The binder covers the edge of a β-sheet and the flanking helices on a bacterial protein, the cyclic-phosphate processing Receiver domain-containing protein. This surface offers backbone groups for hydrogen bonding, a patch of aromatic and aliphatic side chains, and charges of both signs.

Target sequence: MQRLLWLDDYRTPKDYLIRDYEITWVKTFEEFCAHLENDGLPDIVCFDHDLGTEKSGYDCAKYLVNYCQQHNLDIPQYDIQSSNVVGKENIRSLMDNWHRLFISKS

Starting binder sequence: MSAKERLERIFEFVKEKGINLIVEYKGKTYTSGSLSLDDIESFEPGKNFSIYMEDGSEDSYSDVYLSKNFDIETFIFMLIRAIKDKDPDIEDYL

Here is the predicted structure of the unmutated complex.
Amino acid sequence: MQRLLWLDDYRTPKDYLIRDYEITWVKTFEEFCAHLENDGLPDIVCFDHDLGTEKSGYDCAKYLVNYCQQHNLDIPQYDIQSSNVVGKENIRSLMDNWHRLFISKS
Amino acid sequence: MSAKERLERIFEFVKEKGINLIVEYKGKTYTSGSLSLDDIESFEPGKNFSIYMEDGSEDSYSDVYLSKNFDIETFIFMLIRAIKDKDPDIEDYL
């Protein structure tokens, strides 16, 4: 069963959407980081940018890419659900940059 | 319910709601009326595609980046999540 990490401070995963996934819901940067350290890289990450705290979804994406670099892993499959257009582009650009480097060596 | 049946219901939903569903992949554009299950199954793993919805308001979309083998169920999930951002009624329709 694929593991899905749902990063959102407000919106919950729905039962219908979790039927085919093992879903972990985290609300903060600290919870996101702890999940990576304790359980490893998920198969899918659903990002939100604005988490209602000083740390954002972009900070989570930075941590995840650093994790992938340290472990020599490609990025997971992901999406971004946010009204913050600049934040979405920053997360996408960060993820794409590591992916391009990773596949250039395979 | 099969992946084909789920996709057909999703396309029916967006049509009934007046949402223009647009999928962009490798420079080619698909709409809800032109995207088939065979097209989706032919998509290469590890390639980005974009999902747009237009309903007379500000556009929204989700980028999906597939870094592993393509999975039709994951694509449908990401599609539902993108539509839910425009109209949460999708959850009750399926």

All structures and outcomes here are computed rather than measured, with effects on binding inferred from models of each complex. Each variant is compared with the reference, the best design so far, which is initially the starting binder.

## Variant 1: Ser67Trp

Ser67Trp ranks worse than the reference. Binder Ser67 lies in the loop after strand 4 and hydrogen-bonds to the backbone of target Ile75. The variant cannot be placed reliably on the target, so its contacts are unknown, but an indole may be too bulky for this loop.

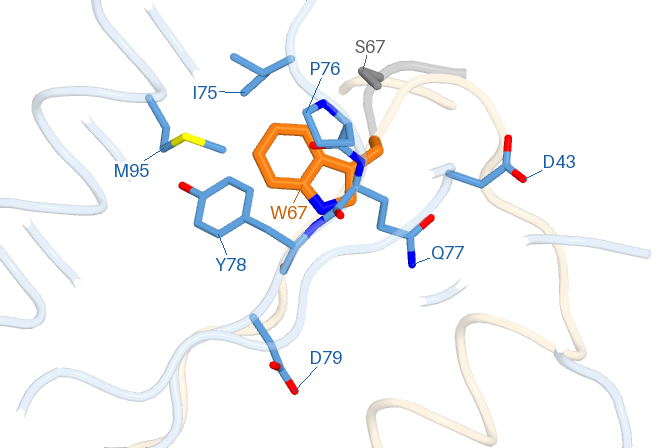
Ser67Trp is overlaid on the reference pose, with the old side chain gray, the new one orange, and target residues, including Ile75, Pro76 and Gln77, blue. Here and below, any dashes link polar atoms that lie close in one sampled model; the text counts only contacts that most of the models share.

## Variant 2: Asn48Asp

Asn48Asp is predicted to be harmful. From binder strand 3, Asn48 hydrogen-bonds to target Asp96. Aspartate has almost the same shape but lacks the amide's hydrogen-bond donor, a plausible cause of the loss, although the modelled complex is uncertain.

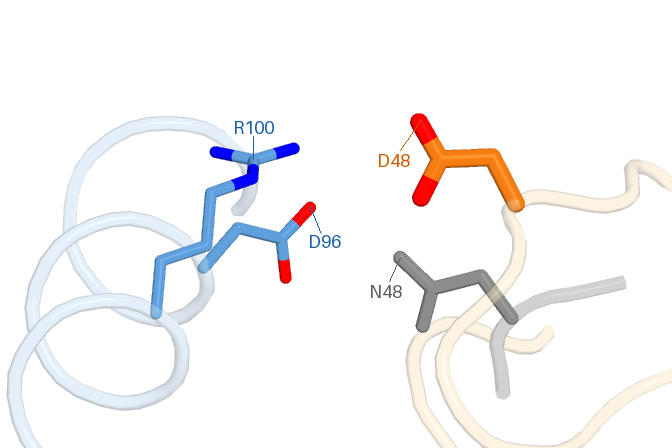
Asn48Asp is shown with target Asp96 and Arg100.

## Variant 3: Ser67Gln/Thr74Asn/Glu91Phe

The predicted effect of Ser67Gln/Thr74Asn/Glu91Phe is negative. In the reference binder, Ser67 bonds to the target backbone, Thr74 in helix 3 hydrogen-bonds to target Tyr21 and rests against Gln77, and Glu91 in helix 4 grazes target Lys14. No dependable arrangement emerges for the variant, and the loss cannot be assigned to any one edit.

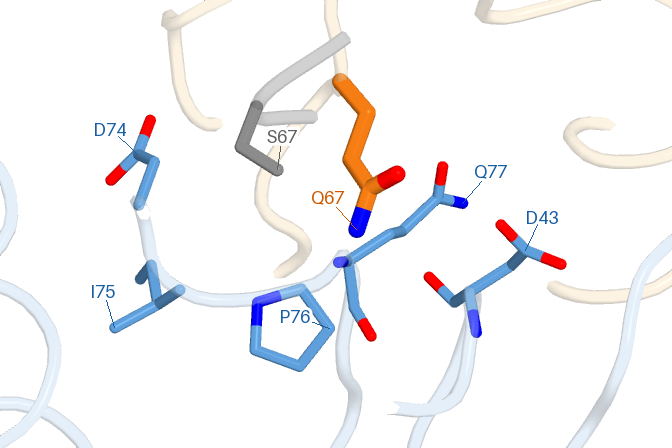
Ser67Gln is overlaid on the reference pose near target Asp74, Ile75 and Gln77.

## Variant 4: Tyr65Arg

With Tyr65Arg, the design ranks worse. Tyr65 in binder strand 4 pairs backbone to backbone with target Tyr78 and also lies against it. Arginine could in principle keep the backbone bond, so the missing ring or the added charge may be responsible; the model is too uncertain to tell.

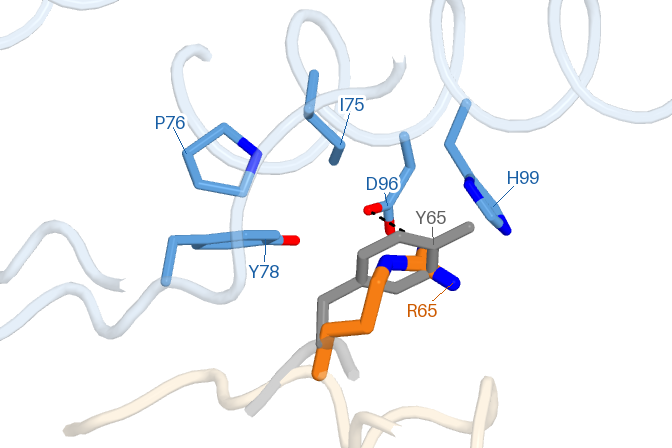
Tyr65Arg is shown with target Pro76, Tyr78 and His99.

## Variant 5: Asn48Lys

Asn48Lys has a negative predicted effect. Lysine might seem a natural replacement for the binder amide that bonds to target Asp96, yet it yields no trustworthy complex. Since both charges fare worse here, the position may prefer a compact, neutral side chain.

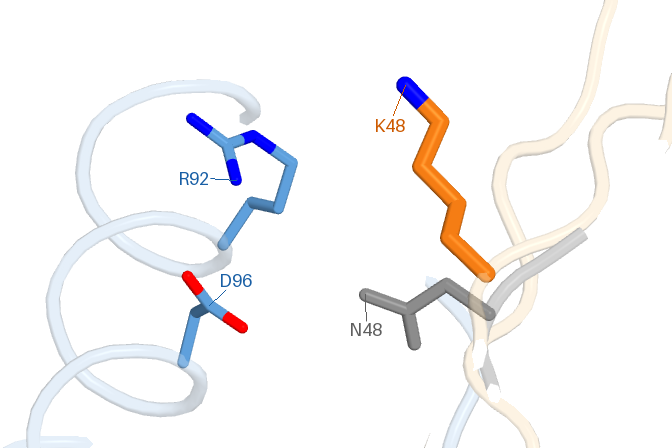
Asn48Lys is shown with target Arg92 and Asp96.

## Variant 6: Phe77Leu

Phe77Leu ranks worse. Phe77 projects from binder helix 3 into a hydrophobic patch formed by target Leu4, Tyr21 and Cys46. The variant's placement is unresolved, but leucine, though also nonpolar, probably covers this patch less fully than a broad ring.

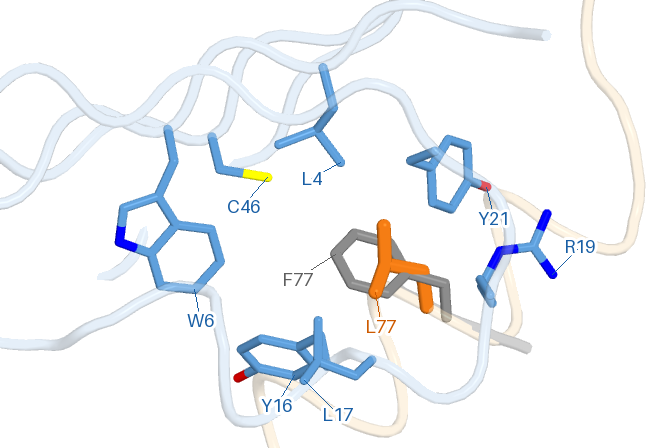
Phe77Leu is shown with target Leu4, Trp6, Tyr21 and Cys46.

## Variant 7: Asp63Ile

Asp63Ile is predicted to be harmful. Asp63 in binder strand 4 lies against target Arg92 and forms a salt bridge with it. Isoleucine suits a strand but cannot complement that charge, which may explain why no convincing complex is modelled.

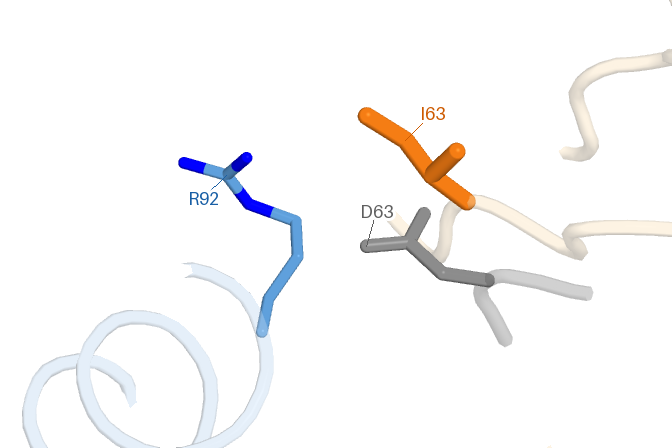
Asp63Ile is shown with target Arg92.

## Variant 8: Tyr61Lys

For Tyr61Lys, the predicted effect is negative. Binder Tyr61 sits in a loop and hydrogen-bonds through its backbone to target Lys88. That contact does not explain a side-chain preference, and the new geometry is unreliable; repulsion between the two lysines is one possibility.

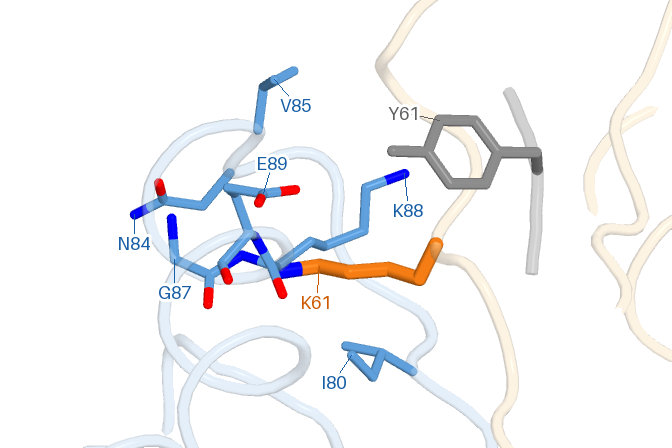
Tyr61Lys is overlaid on the reference pose near target Val85, Lys88 and Glu89.

## Variant 9: Val64Thr

Val64Thr ranks worse. Val64 in binder strand 4 makes only glancing contact with target Gln77 and Tyr78. Exchanging one methyl group for a hydroxyl leaves the binder's placement in doubt, a result these sparse contacts do not explain.

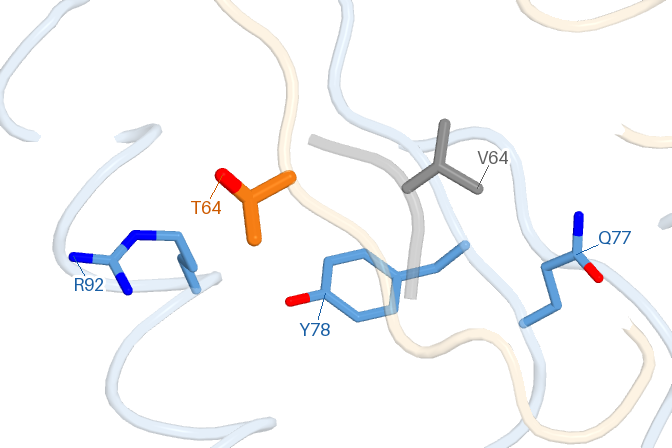
Val64Thr is overlaid on the reference pose near target Gln77, Tyr78 and Arg92.

## Variant 10: Ser67Gly

Ser67Gly is predicted to be helpful, and this variant becomes the reference. The binder loop gives up its hydrogen bond to target Ile75, and glycine only brushes Gln77. Along strand 4, however, binder Asp63 gains a backbone-to-backbone bond with target Ile80, and binder Val64 settles against target Asp79.

There are costs: binder Gly46 loses its backbone bond to target His99, and Asp63 comes near the like charge of target Glu89. Glycine's small size and conformational freedom may let the strand pair more fully, a reading consistent with the poorer result for tryptophan.

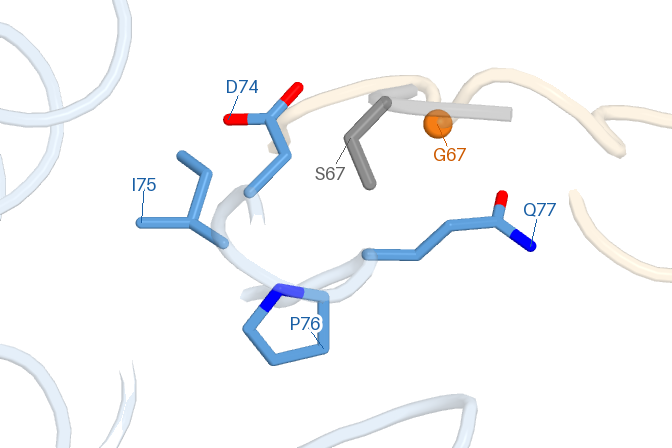
Ser67Gly is shown with target Ile75, Pro76 and Gln77.

## Variant 11: Leu66Lys

Leu66Lys ranks far worse than the new reference. Leu66 in binder strand 4 scarcely meets target Gln77, so lost direct contact is an unlikely explanation. The variant has no reliable bound geometry, but a charge here may disturb nonpolar packing that positions the strand.

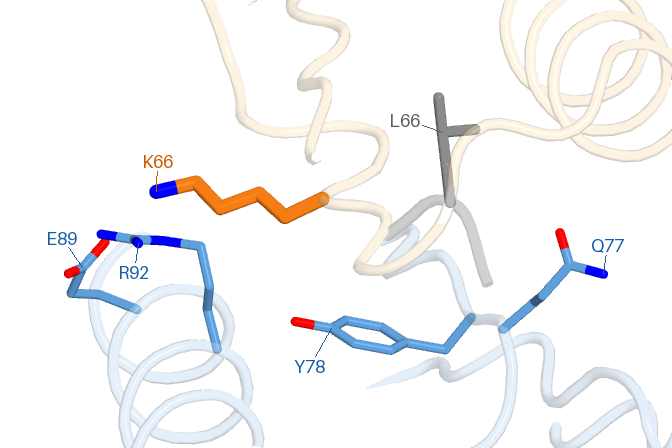
Leu66Lys is overlaid on the reference pose with target Gln77, Tyr78 and Arg92.

## Variant 12: Ser62Thr

The predicted effect of Ser62Thr is strongly negative. Ser62 in binder strand 4 hydrogen-bonds to target Gln81. Threonine retains the hydroxyl, so its extra methyl group may crowd the site or misdirect the bond, though the complex is too poorly defined to show either.

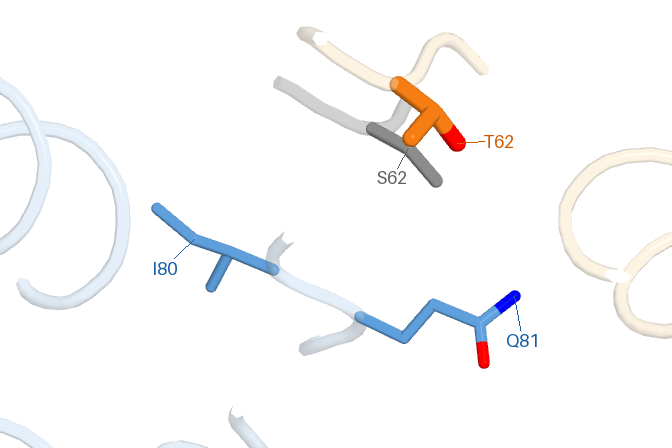
Ser62Thr is shown with target Ile80 and Gln81.

## Variant 13: Leu66Ile

Leu66Ile ranks far better and is carried forward alongside Gly67. Like leucine, isoleucine makes only marginal contact with target Gln77, and the changes appear elsewhere. The backbone of binder Tyr65 gains a hydrogen bond to Gln77, binder Thr74 comes to rest against the same residue, and binder Asp63 is no longer close to target Glu89. Tyr65 loses its packing with target Pro76 and His99.

Isoleucine is β-branched and favors extended backbones. Together with the lysine result, this suggests that position 66 acts as a nonpolar support for the strand.

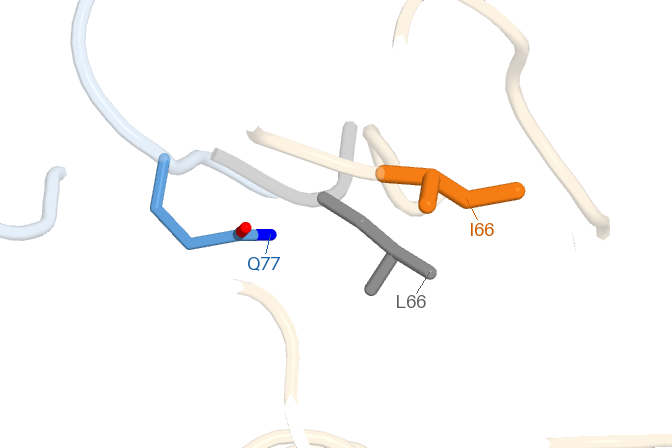
Leu66Ile is shown with target Gln77.

## Variant 14: Phe70Tyr/Glu73Gln/Glu91Asp

Phe70Tyr/Glu73Gln/Glu91Asp is predicted to be very harmful. In the reference, binder loop residue Phe70 skims target Gln77, and Glu73 in binder helix 3 just reaches target Tyr21. Binder Glu91 now lies against target Tyr16 and hydrogen-bonds to it. A shorter aspartate might miss that partner, but with simultaneous edits and no credible pose, the cause remains open.

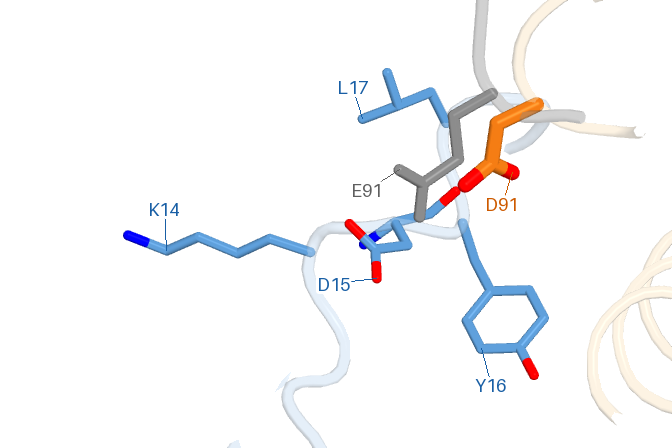
Glu91Asp is shown with target Lys14, Asp15 and Tyr16.

## Variant 15: Arg81Leu

With Arg81Leu, the design ranks far worse. Arg81 in binder helix 3 reaches among target Trp6, Cys46, Asp79 and Gln81. It forms a salt bridge with Asp79 and hydrogen-bonds to the backbone of target Phe47, while its own backbone bonds to Gln81. The variant's contacts cannot be trusted, but leucine's lack of reach, charge and side-chain donors probably accounts for the loss.

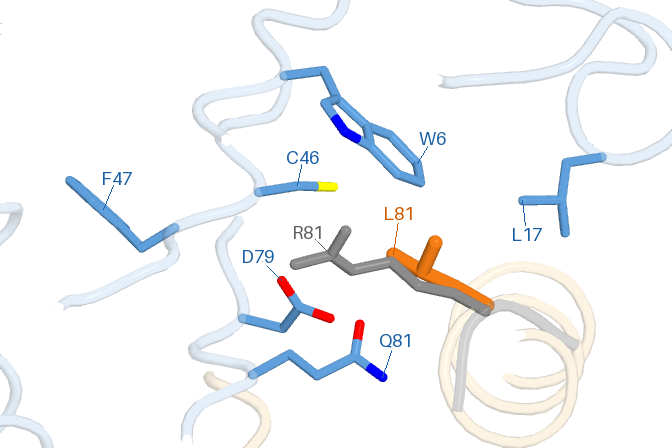
Arg81Leu is overlaid on the reference pose near target Trp6, Phe47, Asp79 and Gln81.

## Variant 16: Phe13Tyr/Met53Ile/Thr74Tyr

The predicted effect of Phe13Tyr/Met53Ile/Thr74Tyr is positive, and all three edits are kept. Binder positions 13, in helix 1, and 53, in strand 3, have no persistent target contact before or after. At position 74, tyrosine preserves the packing against target Gln77, extends to Ile44 and hydrogen-bonds to Asp79.

Nearby, binder Asn69 gains hydrogen bonds to target Gln2 and the backbone of Asp43, and the backbone of binder Phe70 bonds to target Gln77. Binder Arg81 loses its packing with target Cys46 and Asp79 and its bond to Phe47. Tyrosine's longer reach is a plausible contributor, but no variant separates it from the other two edits.

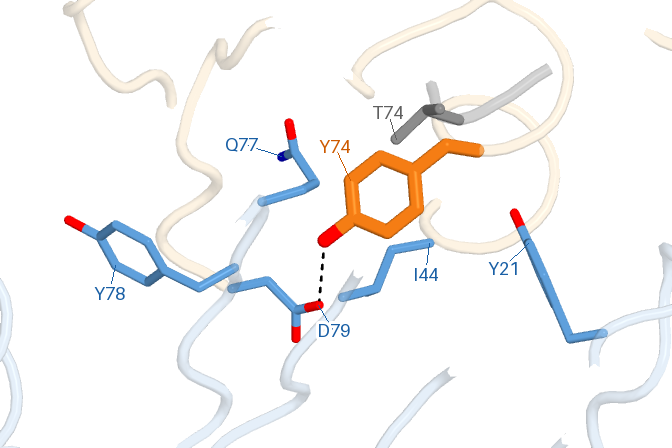
Thr74Tyr is shown with target Ile44, Gln77 and Asp79.

## What the target favors

The best design is variant 16, which carries Phe13Tyr/Met53Ile/Leu66Ile/Ser67Gly/Thr74Tyr and ranks far better than the start, with a confidently predicted interface.

Final binder sequence: MSAKERLERIFEYVKEKGINLIVEYKGKTYTSGSLSLDDIESFEPGKNFSIYIEDGSEDSYSDVYIGKNFDIEYFIFMLIRAIKDKDPDIEDYL

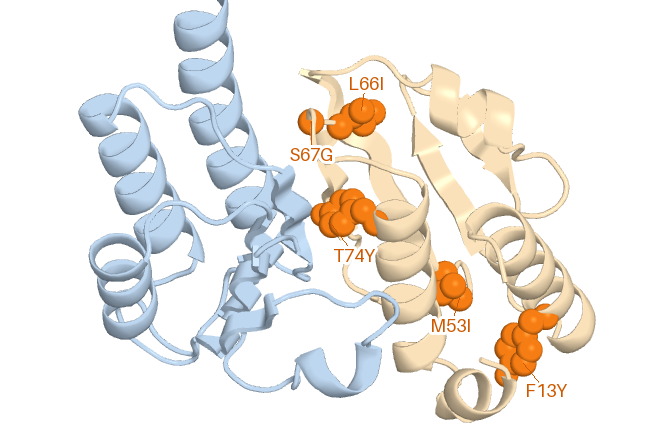
The final complex shows the target in pale blue and the binder in pale orange, with side chains that differ from the start as orange spheres.

The predictions favor a binder that engages this surface with both a strand and a helix. Strand 4 pairs with the backbone of target Tyr78 and Ile80, presenting an aromatic residue at binder position 65 and a carboxylate at 63 for target Arg92. Nonpolar, β-branched isoleucine at 66 and glycine at 67 appear to support that pairing. Beside the strand, a neutral amide is preferred at binder position 48, which in the final model bonds to target Tyr78.

On helix 3, the models favor an aromatic ring at 77, finally seated against target Trp6, Tyr16, Ile18 and Tyr21, and arginine at 81 to bridge to target Asp79. Tyrosine fits at 74, although its benefit is seen only in combination. Binder Asp71 and Asp85, neither of them varied, add salt bridges to target Arg19 and Arg11, respectively.

The predictions argue against a charge at binder position 48, the basic replacements tried at 61, 65 and 66, bulk at 67, and aliphatic substitutes for Asp63, Phe77 or Arg81. Even threonine in place of Ser62 or Val64 is disfavored, so along the pairing strand a close chemical resemblance does not ensure a similar predicted fit.